# Mutating a nanobody against a SiaC family protein

The target was a SiaC family regulatory phosphoprotein domain-containing protein from Persicobacteraceae.

Target sequence: MNDFYLKATAKTPEVRFESESGNFLFEGRSILENSVDFYKPLNEWLDSFLEVPTPKIHMDVKFEYFNTSSSKCLVEILRKLEKAHMSGKTKVHVDWYYEEEDEDMLDSGEDFRQIVNFPVQLCMMDDNY

Starting nanobody, numbered sequentially: QVQLVESGGGLVQAGGSLRLSCAASGSISDFLFMGWYRQAPGKQRELVAVIANGGGTHYADSVEGRSTISSDNAKNTVYLQLSSLKPEDTAVYYCNAIRLAPDGSGILLIYWGQGTQVTVSS

Computed backbone of the complex, before any changes:
Amino acid sequence: MNDFYLKATAKTPEVRFESESGNFLFEGRSILENSVDFYKPLNEWLDSFLEVPTPKIHMDVKFEYFNTSSSKCLVEILRKLEKAHMSGKTKVHVDWYYEEEDEDMLDSGEDFRQIVNFPVQLCMMDDNY
Amino acid sequence: QVQLVESGGGLVQAGGSLRLSCAASGSISDFLFMGWYRQAPGKQRELVAVIANGGGTHYADSVEGRSTISSDNAKNTVYLQLSSLKPEDTAVYYCNAIRLAPDGSGILLIYWGQGTQVTVSS
């Protein structure tokens, strides 16, 4: 199956989900009032991918910011990954990135780590870039 | 501020059944997910079952086929029915709930109960 790719905009993140590697990326801002329509094609792609997933899935989450409706969509995506992980079809690992000063993003990553049944690593971003 | 109170734990013989209940102090229709986790002695907490607001469920392999998670919105209660209990099901069982903060910030609010002990004797 083809990879899923969306280019970032001012209000929507870059999304790159690679079907052969199982490397997944969210990066940027997710601030649309109606995030359901934005994430719908990704959820459809993910449902197909998870029928026969790669042996491992590695997701990088590099949000600068995400709003209420995006949080709902993100939790729903993570629960799909969790179901596949718990069934033994794949092994999921998430790296959750946050900037040093962004306590809200760090706290969000801690919350997700507590509720999902796969590893979530909290990764502070380096100022050198 | 939401409180979750578990009940229904206890001592049961292998092959028996239990129904765990989790009563919420507020409306459960506002949660995205509710679920049950368990922690056996010397082990990390693990997910047992999850129910989404829309009714979708999923289960750990270790309880698939012998457990049912359900909700009663009128009673603000989520249930976990466990059957064919095994000694390895012995654990403290925790109720969990996840909602979005009502202020529109996108922050998740995560609530945990204090746990109920299930002990399965051989």

All structures and outcomes described here were computed, and none reflects a measured affinity.

## Design 1: F33R and I110V

For F33R with I110V, predicted binding was lower. In CDR1, Phe33 had rested against the target's helical Val75, Glu76 and Arg79, while Ile110 in CDR3 had touched the target's Asp111 and Ile115. The variant had no reliable docked structure. Arginine may have been repelled by Arg79, and valine offered less nonpolar surface, but their effects could not be separated.

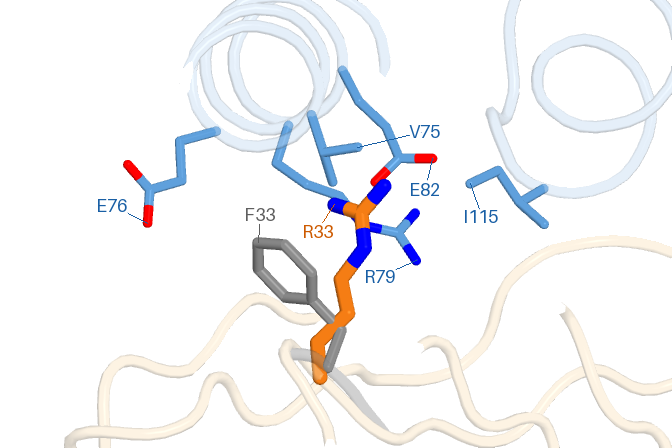
F33R overlaid on the earlier pose, with the old side chain gray, the new one orange, and target residues including Val75, Glu76 and Arg79 blue. In every panel, a dashed line is a polar contact in that particular model; the text counts only contacts that most of the models share.

## Design 2: L108G

L108G was a probable impairment. Leu108 in CDR3 had lain against the target's Val75 and Phe112, and with glycine the complex could not be modelled convincingly. Removing the side chain presumably left this hydrophobic patch uncovered and made the loop more flexible.

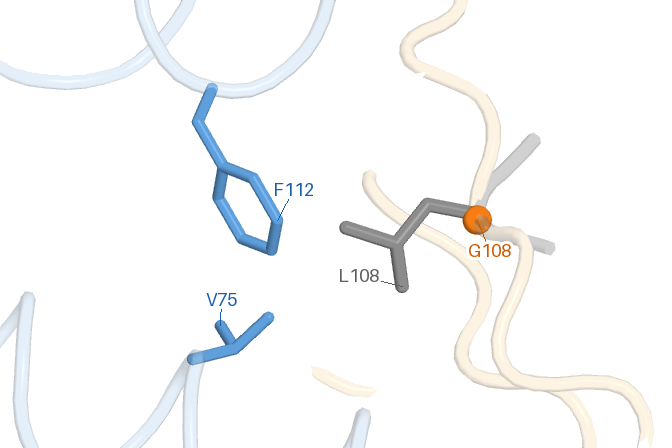
L108G superimposed on the earlier pose, beside target Val75 and Phe112.

## Design 3: F33Y

The predicted grip of the F33Y variant tightened, and it became the incumbent. Tyrosine kept the packing against the target's Val75 and Arg79, although contact with Glu76 disappeared, as did a backbone hydrogen bond from the binder's Ser105 to target Thr68. A hydroxylated ring may suit this partly charged surface, but no new contact explained the gain.

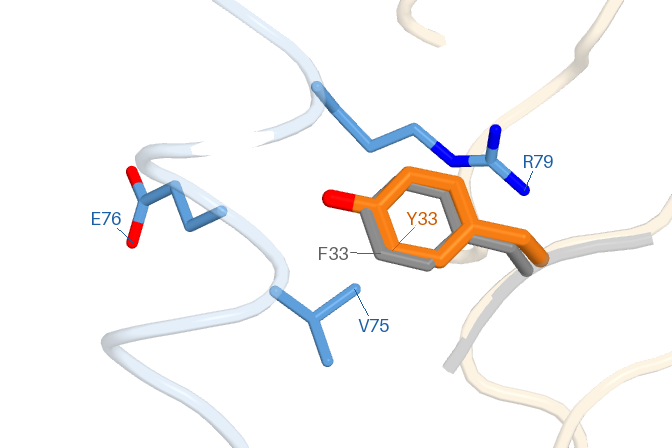
F33Y with target Val75, Glu76 and Arg79.

## Design 4: I107L

According to the model, I107L left binding essentially unaffected. Ile107 in CDR3 had made no persistent contact, whereas leucine reached the target's Asp104 and Ser108. The binder's Leu100 also gained contact with target Ser71. Nonpolar packing against these polar residues apparently added little, and the incumbent stood.

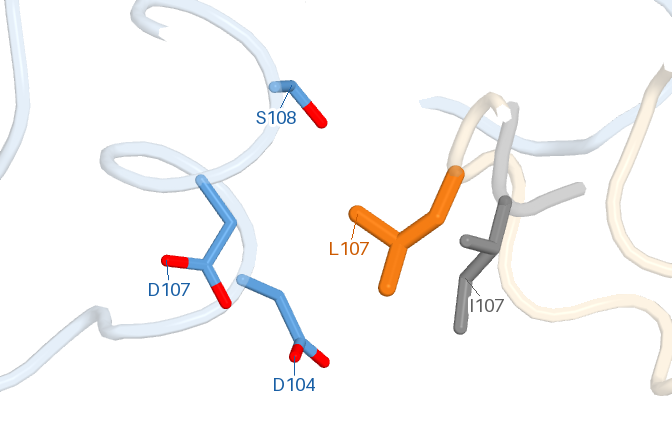
I107L near target Asp104, Asp107 and Ser108.

## Design 5: G106T and L108Y

With G106T and L108Y, predicted affinity fell far below the incumbent's. The backbone of Gly106 in CDR3 had hydrogen-bonded to the target's Thr68 and Ser71, and Leu108 had covered target Val75 and Phe112. No dependable pose remained. Branched threonine may have distorted the loop, or the larger, more polar tyrosine may have fitted the hydrophobic patch poorly.

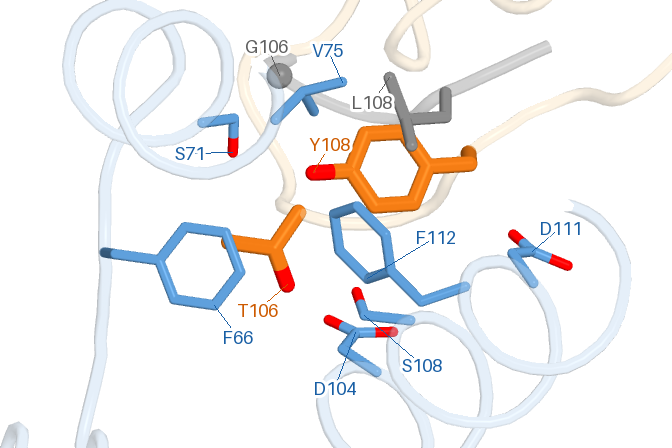
L108Y and G106T amid target residues including Ser71, Val75 and Phe112.

## Design 6: I110L

For I110L, predicted binding held steady. Leucine met the same target residues as isoleucine had in the incumbent: Asp111, Gln114 and Ile115. The binder's framework Tyr37 additionally packed against Ile115. The site seemed to accept either branching pattern in a side chain of this size, and the mutation was not retained.

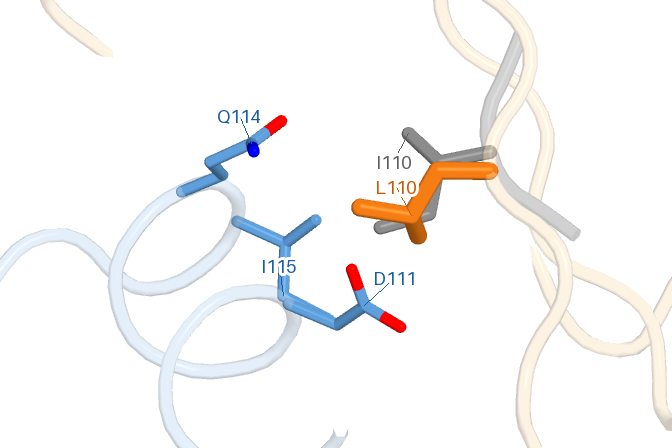
I110L against target Asp111, Gln114 and Ile115.

## Design 7: G104L

G104L was a probable wash. Like glycine, leucine at this CDR3 position hydrogen-bonded to the target's Thr68 through its backbone. Its side chain found no partner, which plausibly explained the unchanged result. The incumbent kept glycine.

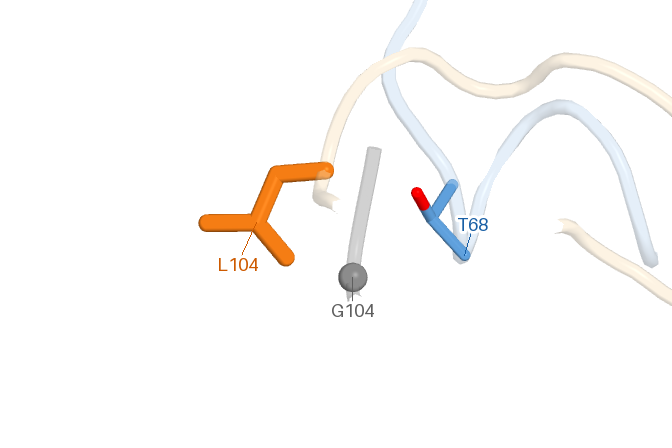
G104L beside target Thr68.

## Design 8: Y33L and H58N

The modelled grip of the Y33L and H58N variant loosened sharply. Tyr33 had contacted the target's Val75 and Arg79. His58 in CDR2 had lain along target Arg79, Lys83 and Met86 and hydrogen-bonded to Glu82. The variant could not be placed with confidence. Both mutations replaced a flat ring with a smaller side chain, so either could have weakened packing along this helical surface.

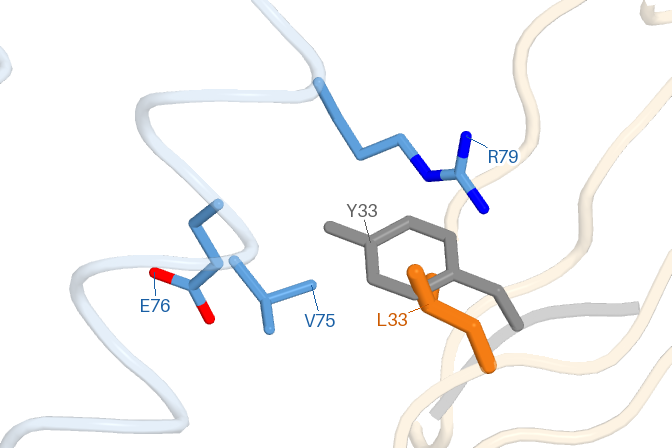
Y33L with target Val75, Glu76 and Arg79.

## Design 9: G104Q and I107L

According to the model, G104Q with I107L increased binding, and the pair entered the incumbent. Gln104 preserved the backbone hydrogen bond to target Thr68. Leu107 touched target Ser108, where isoleucine had lacked a steady partner, and the binder's Leu100 gained contacts with target Ser71 and Lys72. Because I107L alone had been neutral, glutamine probably contributed, perhaps by altering how the loop sat. Whether it needed leucine alongside was not tested.

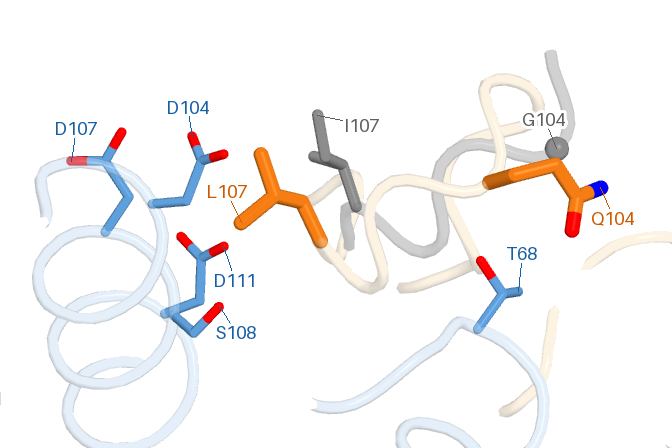
I107L and G104Q near target Thr68, Asp104 and Ser108.

## Design 10: I110L

With I110L on the new background, predicted affinity roughly matched the incumbent's. Position 110 still contacted the target's Asp111, Gln114 and Ile115. The binder's Tyr37 again gained packing against Ile115, while its Leu107 lost contact with target Ser108. The two isomers again appeared interchangeable, and isoleucine stayed.

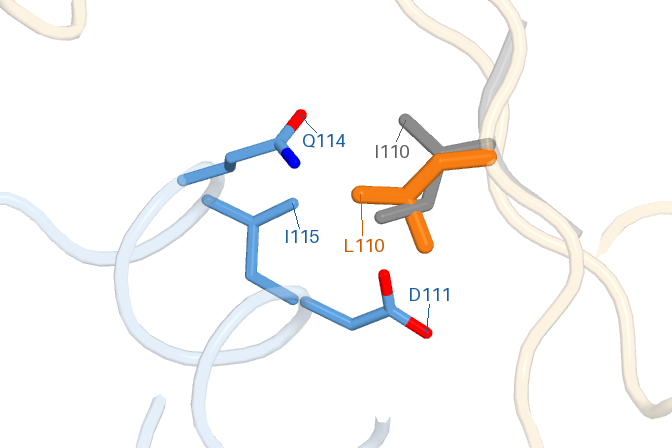
I110L beside target Asp111, Gln114 and Ile115.

## Design 11: Q104T and G106F

For Q104T with G106F, computed binding was about level. Threonine maintained the backbone bond to target Thr68. Position 106 gave up its backbone bonds to the target's Thr68 and Ser71; phenylalanine instead packed against target Phe66 and Asp104, with a backbone bond to target Ser108. The new interactions may have offset those lost. Glycine was therefore not indispensable here, but the incumbent was unchanged.

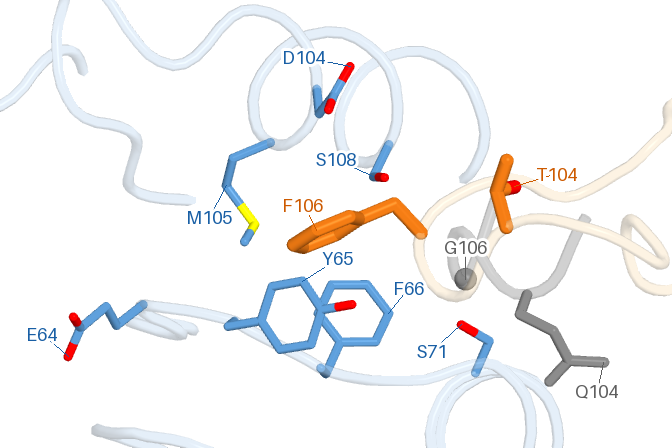
G106F and Q104T among target residues including Phe66, Ser71, Asp104 and Ser108.

## Design 12: Y33V and Q104D

Y33V with Q104D was a probable impairment, and a large one. No credible pose remained to show Tyr33's former packing against target Val75 and Arg79, or Gln104's backbone bond to target Thr68. Valine may have been too short to replace the ring, although aspartate also introduced a charge, and this design could not distinguish the two effects.

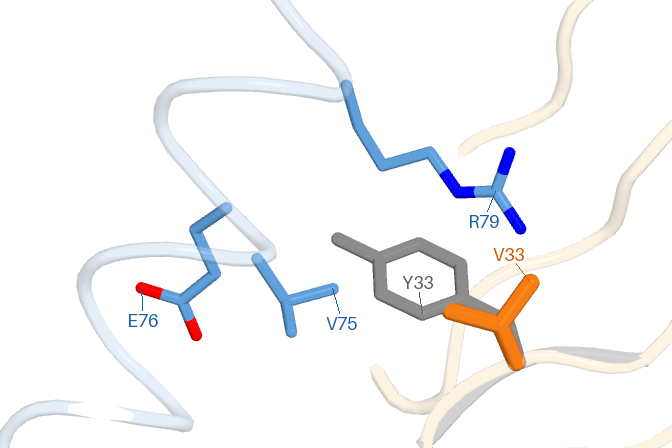
Y33V laid onto the earlier pose, with target Val75, Glu76 and Arg79.

## Design 13: Q104N and L107S

The predicted grip of the Q104N and L107S variant tightened, making it the incumbent. Asn104 kept the backbone bond to target Thr68 and added a side-chain hydrogen bond to that residue's backbone. Ser107 gave up leucine's contact with target Ser108. The shorter amide may have been better placed to reach Thr68, and serine may have suited a position near acidic target residues. Neither mutation was tested alone.

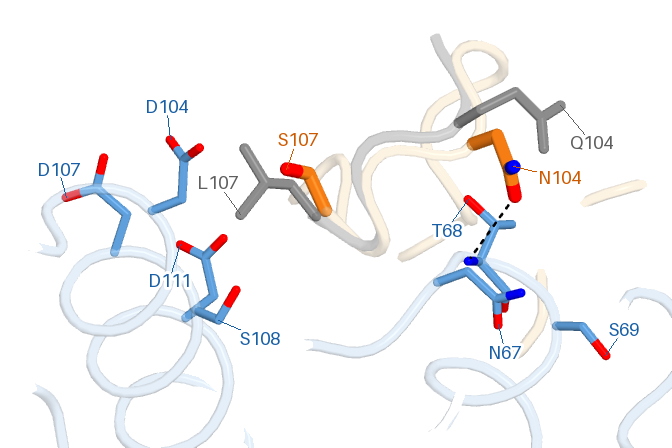
Q104N and L107S near target Thr68, Asp104, Asp107 and Ser108.

## Design 14: N104D

According to the model, N104D left binding about the same, and asparagine was retained. Aspartate's side chain also bonded to the backbone of target Thr68. Its own backbone bond moved from Thr68 to target Tyr65, while the binder's Asp103 gained a backbone bond to Thr68. Either short hydrogen-bond acceptor seemed to serve. This tolerance pointed to Y33V as the likelier cause of the loss in design 12, although the backgrounds differed.

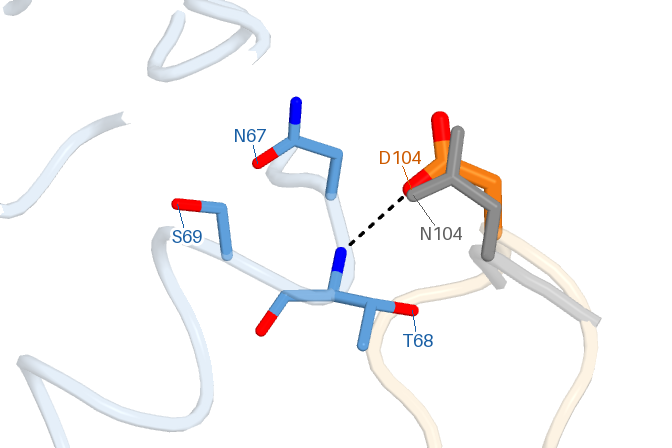
N104D beside target Asn67, Thr68 and Ser69.

## Design 15: H58W

With H58W, predicted affinity decreased relative to the incumbent, and histidine stayed. Tryptophan preserved the contacts with target Arg79, Lys83 and Met86 and the hydrogen bond to Glu82, but no longer packed against Glu82. The bulkier ring may have fitted less snugly, although so small a change in contacts explained the loss only partly.

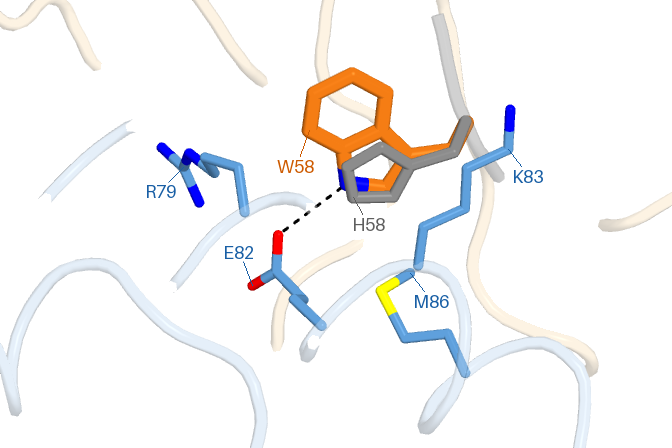
H58W against target Arg79, Glu82, Lys83 and Met86.

## The final design

Design 13 was the best overall, carrying F33Y, G104N and I107S relative to the start. Its predicted binding was far better than the starting nanobody's, and its interface was modelled with confidence.

Final sequence: QVQLVESGGGLVQAGGSLRLSCAASGSISDFLYMGWYRQAPGKQRELVAVIANGGGTHYADSVEGRSTISSDNAKNTVYLQLSSLKPEDTAVYYCNAIRLAPDNSGSLLIYWGQGTQVTVSS

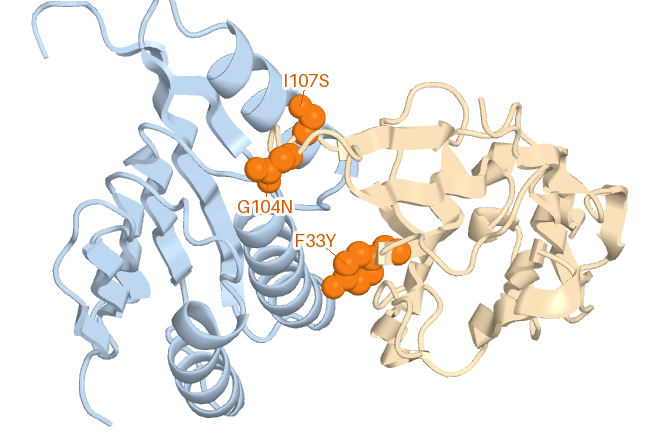
The final complex, with the target pale blue, the binder pale orange and the side chains that differ from the start as orange spheres.

## What the target wants from a binder

Along the helical surface from target Val75 to Met86, the predictions favored rings: tyrosine over phenylalanine at binder position 33, and histidine over tryptophan at 58. They favored leucine at binder position 108 over the target's Val75 and Phe112, and accepted isoleucine or leucine at 110 against target Ile115.

Near target Thr68, the best predictions combined CDR3 backbone hydrogen bonds with asparagine or aspartate at binder position 104. Position 107 needed no steady contact, and 106 tolerated phenylalanine alongside Q104T. The binder's Leu32, Ile98 and Leu100 and its framework Tyr37, Leu47, Asp61 and Trp112 also contacted the target, but were never varied.

The predictions argued most directly against glycine at binder position 108 and tryptophan at 58. They also discouraged nonaromatic residues at 33, as well as H58N, G106T, L108Y and I110V, although these were tested only in pairs.